Fitting a nanobody to a bacterial transcriptional regulator

A surface that mixes aromatic rings with charged groups poses a chemical problem: a binder has to cover the rings without stripping water from charges it cannot pair. The site studied here, on the C-terminal part of a bacterial transcriptional regulatory protein, was such a surface. All structures and changes in binding described below were predicted by a computational model, and none was observed in an experiment.

Target sequence: MNYSVDYQPEPEISINDLIICPCYRSVYLSDQHVSLTTKEFDLLYFLARHPGWALTKEQIYEAVWGEDSFGSCHTVENTIYRLRKKIEKNASSPEFIHTLIGYGYKFVAA

Starting nanobody: QVQLVETGGGLVQPGGSLRLSCTASGFTGPLNVMTWYRQAPGKQRELVAVIFVALNYPNYTDSVRGRFTISRDNTKNMVYLQMNSLKPEDTAVYYCNVNIYTSWGQGTQVTVSS

Modelled complex:
């Protein structure tokens, strides 16, 4: 029986109407389940754990796809595009995932 | 089974230094990114520092930049946080994490008080 400290899974990340449940690898937008591929979830969760941080496409690629899998910044761009279609109410004025032209992406600060 | 064990916390006076260590075991693949977070009582866990292994690029939250240094041991699955010029607002439980792993260790308590 533990009375002091336990291992604690990452709790839900909640930003406005977006809810990310890392324990179940599930995402909800306005209380409706959003179906993501494995890489879409990993990318979203990685960004959401770094709110407000400017991340280059290369940093995102390394975090989500790893150093052993050569890909391109196009892989990150394509995955962001598919994510925005699923979680942004207006993809041309994104609420959660912001583009930093010539650099990469940033998740909204809580 | 993955385990993250944080050590090196303690009680220090303002202006003091501590070095935190994190041992990551049970991973079956390469460690791509290593991160330190902290959580003060009643607050959400916040990002402190990150290092990208292949890019060999560290970065920090603004409040610790210039005072904290993240590093890793190239021969081990260990990450460190050297904390200098500590302030009372640095008081928190510090956690490490690797890659996008969804579980956490127990953390290590850092208390900075005059």
């Amino acid at each position: 029986m533990n009375y002091s400290v336990d291992y604690q899974p990452e709790p839900e990340i909640s930003i406005n109407d977006l809810i990310i449940c890392p324990c179940y690898r599930s995402v909800y937008l306005s209380d409706q389940h959003v179906s993501l591929t494995t890489k879409e979830f990993d990318l979203l969760y990685f960004l959401a754990r770094h709110p407000g941080w400017a991340l280059t496409k290369e940093q995102i690629y390394e975090a989500v796809w790893g150093e052993d899998s050569f890909g391109s910044c196009h892989t990150v761009e394509n995955t962001i595009y598919r994510l925005r279609k699923k979680i942004e109410k207006n993809a041309s004025s994104p609420e959660f995932i912001h583009t930093l032209i010539g650099y990469g992406y940033k998740f909204v600060a809580a | 089974q993955v385990q993250l064990v944080e050590t090196g916390g303690g009680l220090v006076q303002p202006g003091g230094s501590l070095r935190l260590s994190c041992t990551a075991s049970g991973f079956t693949g390469p460690l791509n990114v290593m991160t330190w977070y902290r959580q003060a009582p009643g607050k959400q866990r916040e990002l402190v520092a990150v290092i990208f292994v292949a890019l060999n690029y560290p970065n920090y939250t603004d409040s610790v930049r210039g005072r904290f240094t993240i590093s890793r041991d190239n021969t081990k699955n260990m990450v460190y946080l050297q904390m200098n010029s500590l302030k009372p607002e640095d008081t928190a439980v510090y956690y490490c994490n690797v890659n996008i792993y969804t579980s956490w260790g127990q953390g290590t308590q850092v208390t900075v008080s005059s």

Numbering runs sequentially along each chain, without an antibody scheme. At the start, the nanobody's CDR3 loop lay against the target's helical residues Asp42, Tyr45, Phe46 and Arg49. CDR2 reached from target Trp53 to Gln59 and Glu62, with CDR1 beside target Glu62 and Ala63. Each candidate was made from the working design, the best up to that point, and compared with it.

The first candidate combined A54R in CDR2 with N97W in CDR3, and the model rated it more likely to bind. Arg54 kept alanine's backbone hydrogen bond to target Glu62 and lay against Glu62 and Glu67, an acidic setting suited to its charge. Asn97 had hydrogen-bonded to target Arg49, whereas Trp97 rested against both Arg49 and Tyr45, as a broad ring can. Either edit could have supplied the gain, and both entered the working design.

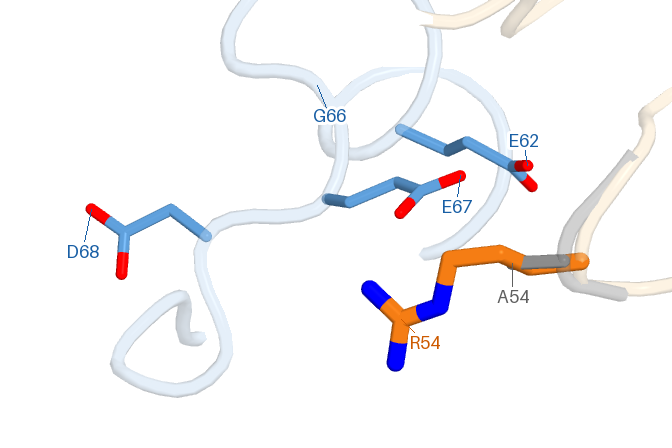
A54R near target Glu62, Gly66, Glu67 and Asp68, with the old side chain gray, the new one orange and target residues blue. Each close-up shows one of several predicted models, with close polar atoms joined by dashes; the description keeps to bonds found in a majority of the models.

N59S in CDR2 and T102L in CDR3 made the nanobody less likely to bind, by the model. Ser59 met target Trp53 just as asparagine had. Thr102 had touched target Pro22, but Leu102 found no lasting partner, and binder Trp104 lost its hydrogen bond to target Glu10. These losses cast suspicion on the leucine without proving it responsible. Neither edit was kept.

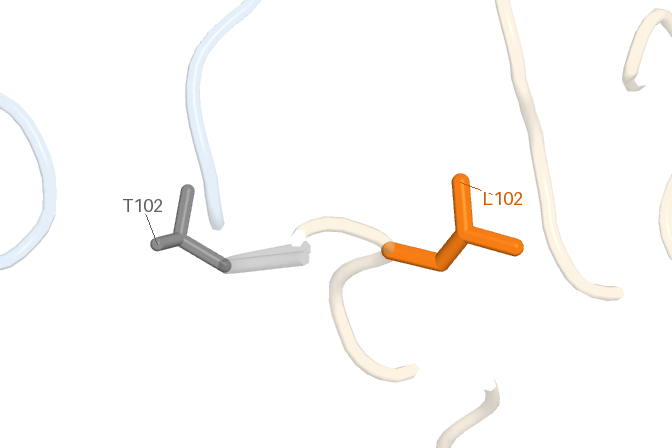
T102L, with the old binder laid onto the new pose and no target residue close enough to draw.

With P30N in CDR1 and V53T in CDR2, the modelled likelihood of binding stayed about the same. Pro30 had only grazed target Glu67, and Asn30 made no persistent contact. Thr53 retained valine's hydrogen bond to target Glu62, understandably, since that bond used the binder's backbone. Some CDR3 contacts were exchanged for others, and the working design stood.

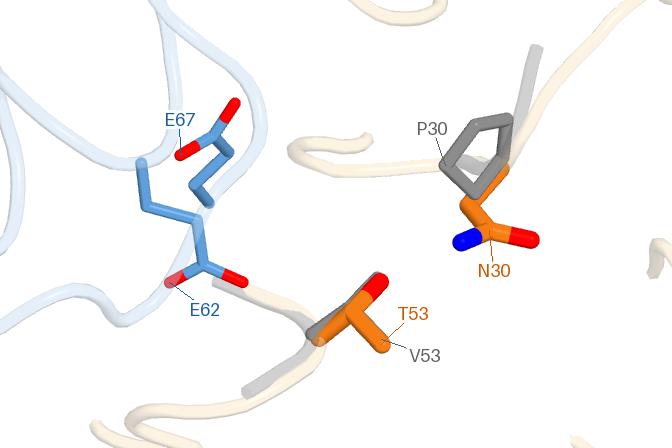
V53T and P30N with target Glu62 and Glu67.

The single CDR3 edit I100Y left the candidate far less likely to bind in the model. Ile100 had nestled against target Asp42 and Phe46, while Tyr100 held no stable contact with the target. The longer, rigid ring probably could not fit where a compact aliphatic group had sat. Isoleucine stayed.

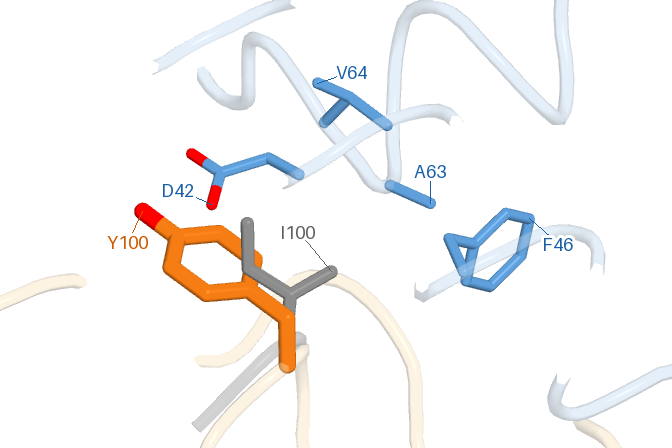
I100Y with target Asp42, Phe46, Ala63 and Val64.

Next came T102P, also in CDR3, which the model judged more likely to bind. Where threonine had reached target Pro22, proline contacted Pro22, Cys23 and Tyr45. Elsewhere, binder Thr35 gained a hydrogen bond to target His50, and binder Trp97 met the same histidine. Proline offers a small nonpolar ring and restricts the backbone, so it may have both filled this spot and steadied the loop. It was carried forward.

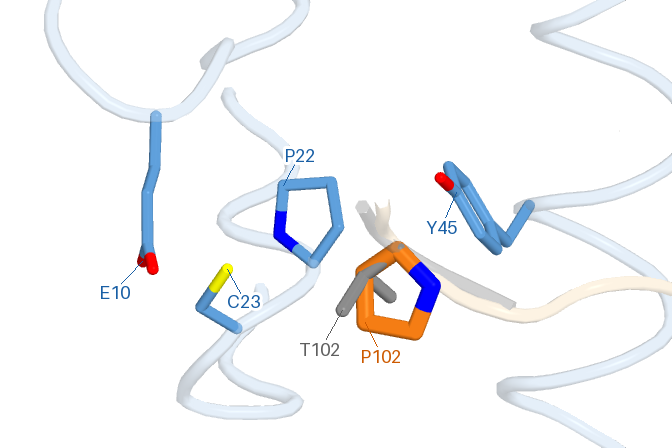
T102P with target Glu10, Pro22, Cys23 and Tyr45.

Two CDR1 edits, N32Y and T35Y, gave a candidate predicted to be far less likely to bind. Tyr32 left target Glu62 for Gly66 and Glu67, bonding to the glycine's backbone. Tyr35 touched target His50 but lacked threonine's hydrogen bond to it. The pose shifted, and although binder Arg54 gained salt bridges, binder Tyr37 lost its hydrogen bonding to target Arg49. The added bulk may have unseated the nanobody, and both edits were dropped.

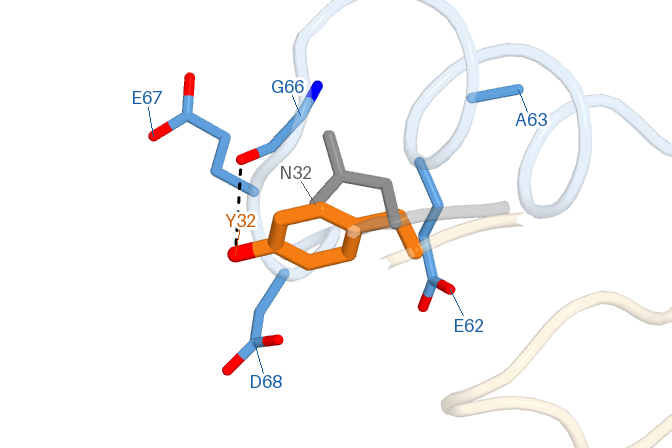
N32Y with target Glu62, Ala63, Gly66, Glu67 and Asp68.

Pairing L55S in CDR2 with P102M in CDR3 made binding far less likely, according to the model. Binder Leu55 had lain along target Glu58 and Gln59, with a backbone bond to Glu62; serine merely brushed Gln59 and Glu62. Met102 traded proline's seat on target Pro22, Cys23 and Tyr45 for glancing contacts. Both positions lost close contact, so the blame could not be divided, and the pair was discarded.

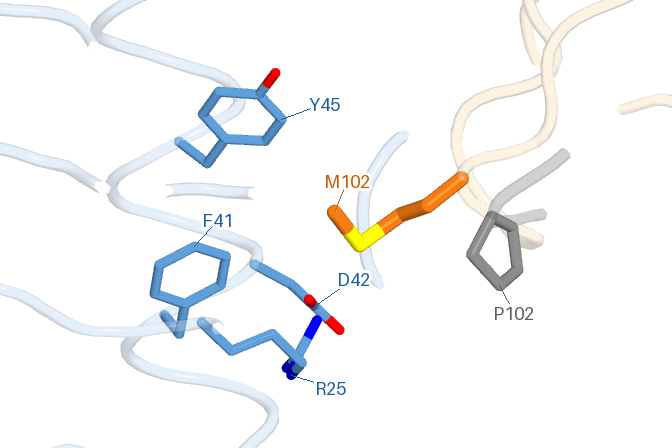
P102M with target Arg25, Phe41, Asp42 and Tyr45, the old binder laid onto the new pose.

I100L in CDR3 produced a candidate more likely to bind, by the model. Leucine touched the same target residues as isoleucine: Asp42, Tyr45 and Phe46. Around it, binder Trp97 gained a hydrogen bond to target Tyr45, binder Pro102 lost touch with that tyrosine, and binder Tyr101 reached target Tyr7. Moving the side chain's branch point, without adding tyrosine's bulk, plausibly let the loop settle better. Leu100 joined the working design.

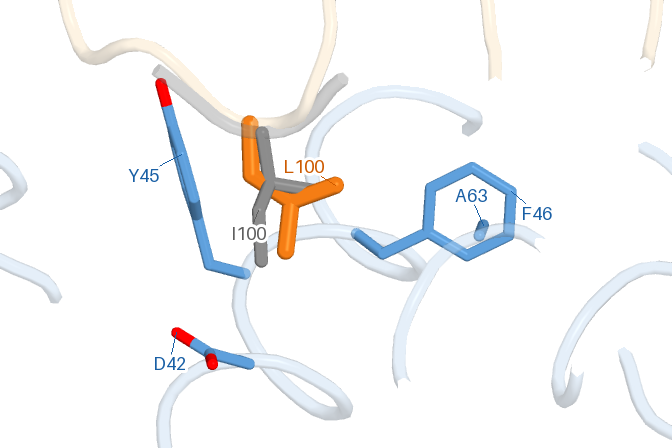
I100L with target Asp42, Tyr45, Phe46 and Ala63.

After Y101N in CDR3, the model found the nanobody about as likely to bind as before. The tyrosine's contact with target Tyr7 gave way to a hydrogen bond from the backbone of Asn101 to target Tyr45, while binder Trp97 lost its own bond to that residue. The exchange may simply have balanced out. The edit was not adopted.

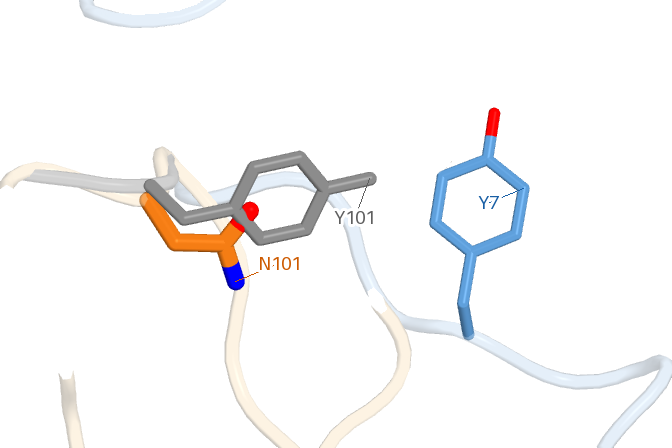
Y101N beside target Tyr7.

A candidate carrying F52L in CDR2 and Y101F in CDR3 was computed to be less likely to bind. Phe52 had touched target Phe46 and Gln59; leucine kept Gln59 and picked up Glu62 and Ala63, but no longer reached Phe46. Phe101 preserved the contact with target Tyr7. The lost meeting of aromatic rings at position 52 seemed the likelier cause, though it was not tested alone. Both edits were set aside.

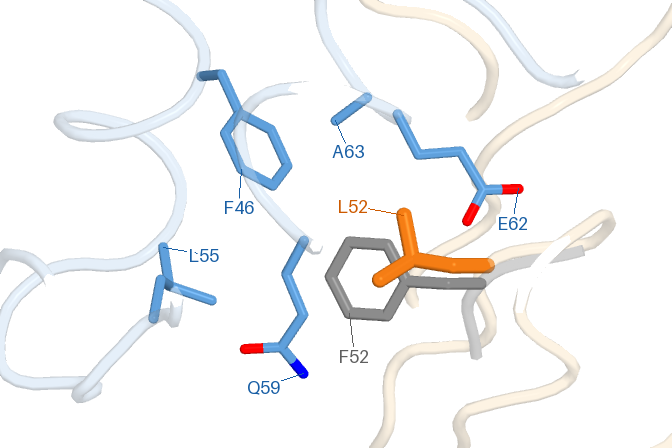
F52L with target Phe46, Leu55, Gln59, Glu62 and Ala63.

P30V in CDR1 together with L100N in CDR3 lowered the predicted likelihood of binding. Val30 lost only proline's faint touch on target Glu67. Asn100 stayed against target Tyr45 and Phe46 and even bonded to the backbone of Asp42. Burying an amide beside aromatic rings costs it favorable contact with water, and the new bond probably did not repay that cost. The working design was unchanged.

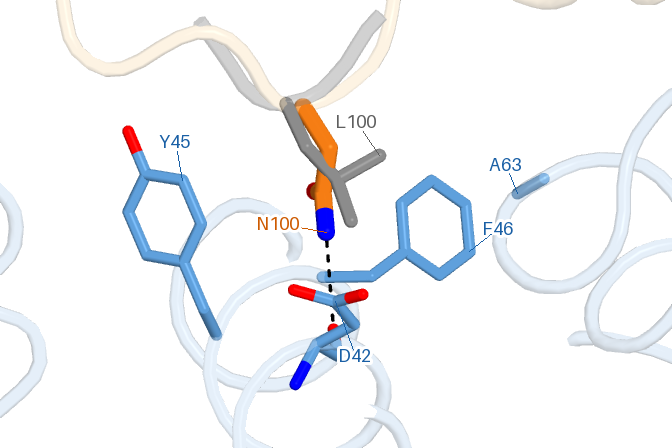
L100N with target Asp42, Tyr45, Phe46 and Ala63.

L55E in CDR2 together with Y101Q in CDR3 made the nanobody more likely to bind, by the model. Glu55 kept leucine's contact with target Gln59 but gave up Glu58 and the backbone bond to Glu62. Gln101 bonded through its backbone to target Tyr45, and binder Gln1 took over the contact with target Tyr7. The contacts did not fully explain the gain, since Asn101 had made the same bond to no benefit, although this time binder Trp97 kept its bond too. Both edits were carried forward.

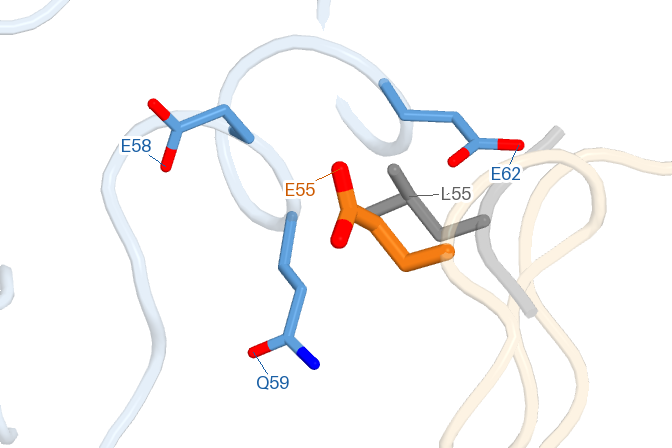
L55E with target Glu58, Gln59 and Glu62.

When N32Y in CDR1 was combined with F52P in CDR2, the model rated binding far less likely. Tyr32 moved from target Glu62 to Ala63 and Gly66. Pro52 still touched target Gln59 but lost Phe46, and neighboring binder Val53 lost its backbone bond to target Glu62. Proline may have distorted CDR2 as well as removing an aromatic ring, though the tyrosine could have shared the blame. Neither was retained.

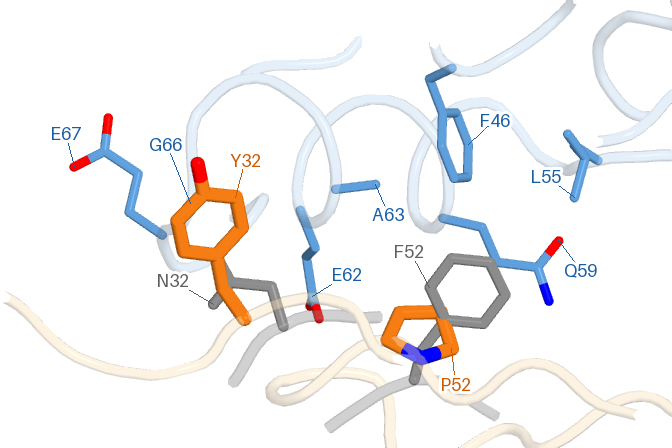
F52P and N32Y with target residues including Phe46, Gln59, Glu62, Ala63 and Gly66.

W97N restored a starting residue in CDR3, and the candidate was far less likely to bind in the prediction. Trp97 had hydrogen-bonded to target Tyr45 and lain among Tyr45, Phe46, Arg49 and His50. With asparagine, the model could not place the nanobody reliably, so no new contacts could be read. This lone edit showed how heavily the working design relied on the tryptophan, which remained.

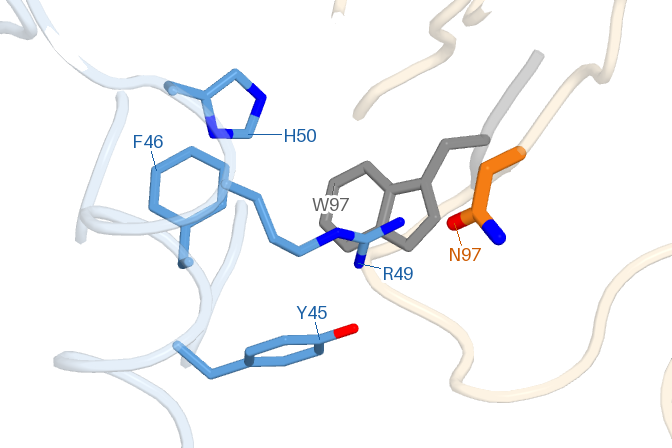
W97N with target Tyr45, Phe46, Arg49 and His50.

T35V in CDR1 and E55W in CDR2 yielded a design that the model considered far less likely to bind. Valine resembles threonine in shape but has no hydroxyl, and the hydrogen bond to target His50 dwindled to a light touch. Trp55 met target Glu58 and Glu62 in place of Gln59, and binder Trp97 lost its bond to target Tyr45. The missing hydroxyl, the large new ring or both could have been responsible. The pair was rejected.

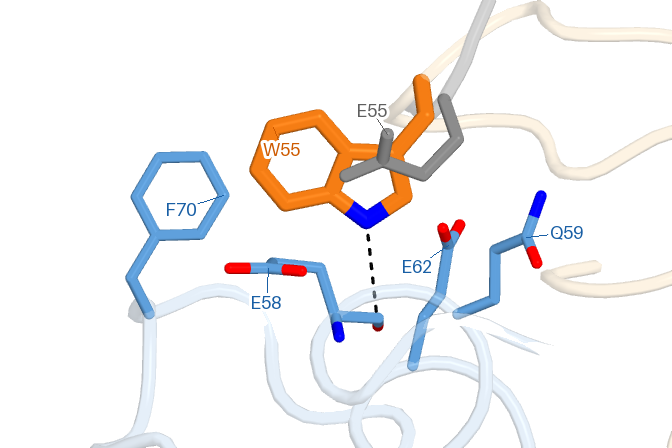
E55W with target Glu58, Gln59, Glu62 and Phe70.

The CDR2 reversion E55L left the predicted chance of binding essentially level. Leucine kept target Gln59 and regained both the Glu58 contact and the backbone bond to Glu62, so extra contacts did not guarantee a benefit. Because the two residues proved about equal here, the earlier gain from L55E with Y101Q probably came from the glutamine. Glu55 stayed in the working design.

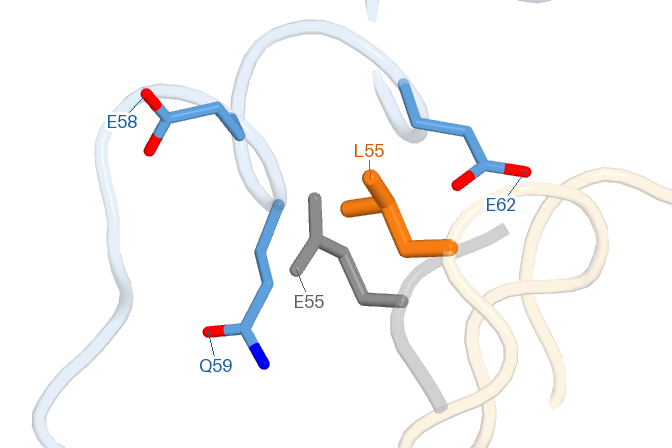
E55L with target Glu58, Gln59 and Glu62.

N32Q in CDR1 made binding neither clearly more nor less likely, by the model. Asparagine had leaned on target Glu62, whereas the longer glutamine bonded to that residue's backbone and reached Gly66. This polar stretch, where a target helix gave way to a loop, apparently accommodated either amide. Asn32 was retained.

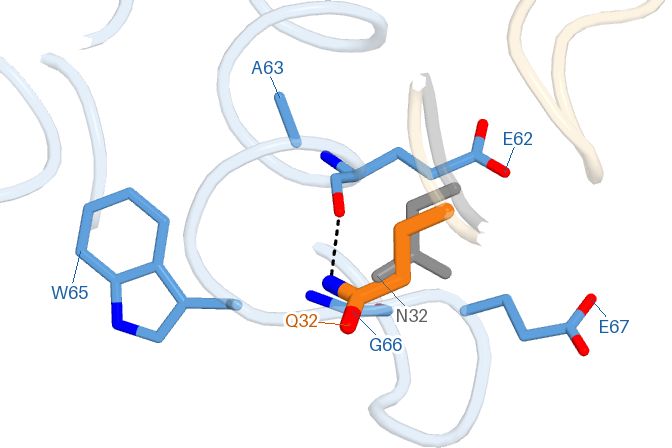
N32Q with target Glu62, Ala63, Trp65, Gly66 and Glu67.

With N32V in CDR1 and S103A in CDR3, the candidate came out less likely to bind in the model. Val32 maintained the contact with target Glu62. Ser103 had made a backbone hydrogen bond to target Arg49, but Ala103 only skimmed Gln8, Glu10, Tyr45 and Arg49. Serine may have helped position that backbone, although a cost from valine could not be excluded. Neither edit was taken up.

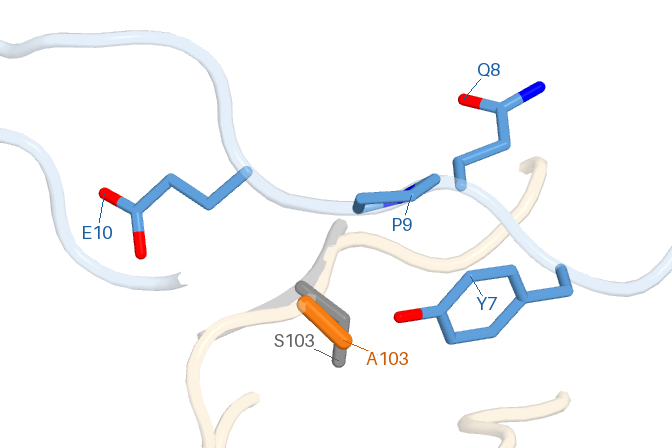
S103A with target Tyr7, Gln8, Pro9 and Glu10.

The best design overall carried A54R, L55E, N97W, I100L, Y101Q and T102P. By the model, it was far more likely to bind than the starting nanobody, and its interface was predicted with confidence.

Final sequence: QVQLVETGGGLVQPGGSLRLSCTASGFTGPLNVMTWYRQAPGKQRELVAVIFVRENYPNYTDSVRGRFTISRDNTKNMVYLQMNSLKPEDTAVYYCWVNLQPSWGQGTQVTVSS

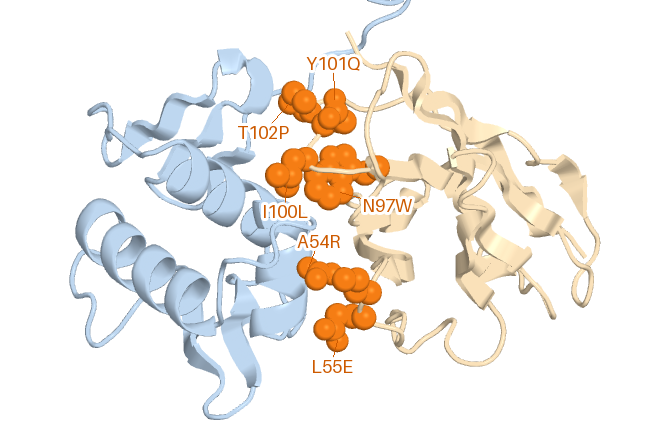
The whole final complex, with the target pale blue, the binder pale orange and side chains that differ from the start as orange spheres.

Against this target, the predictions favored a CDR3 closely fitted around target Tyr45 and Phe46. The clearest preferences in the binder were for tryptophan at 97, offering a broad ring and a hydrogen bond donor, aliphatic leucine at 100, and compact proline at 102 against target Pro22 and Cys23. Glutamine at 101 had indirect support. Paired edits suggested keeping an aromatic ring at 52 for target Phe46, a small hydroxyl side chain at 35 for target His50, and serine at 103 beside target Arg49.

Near the acidic stretch around target Glu62, the predictions allowed more choice: either amide at binder position 32, and leucine or glutamate at 55. Binder positions 53 and 54 held that target glutamate through backbone bonds, and the separate value of Arg54 remained untested. The model disfavored shrinking Trp97 to asparagine or placing tyrosine at 100. With the caution due to paired edits, it also argued against asparagine at 100, longer side chains at 102, and tyrosines at 32 and 35.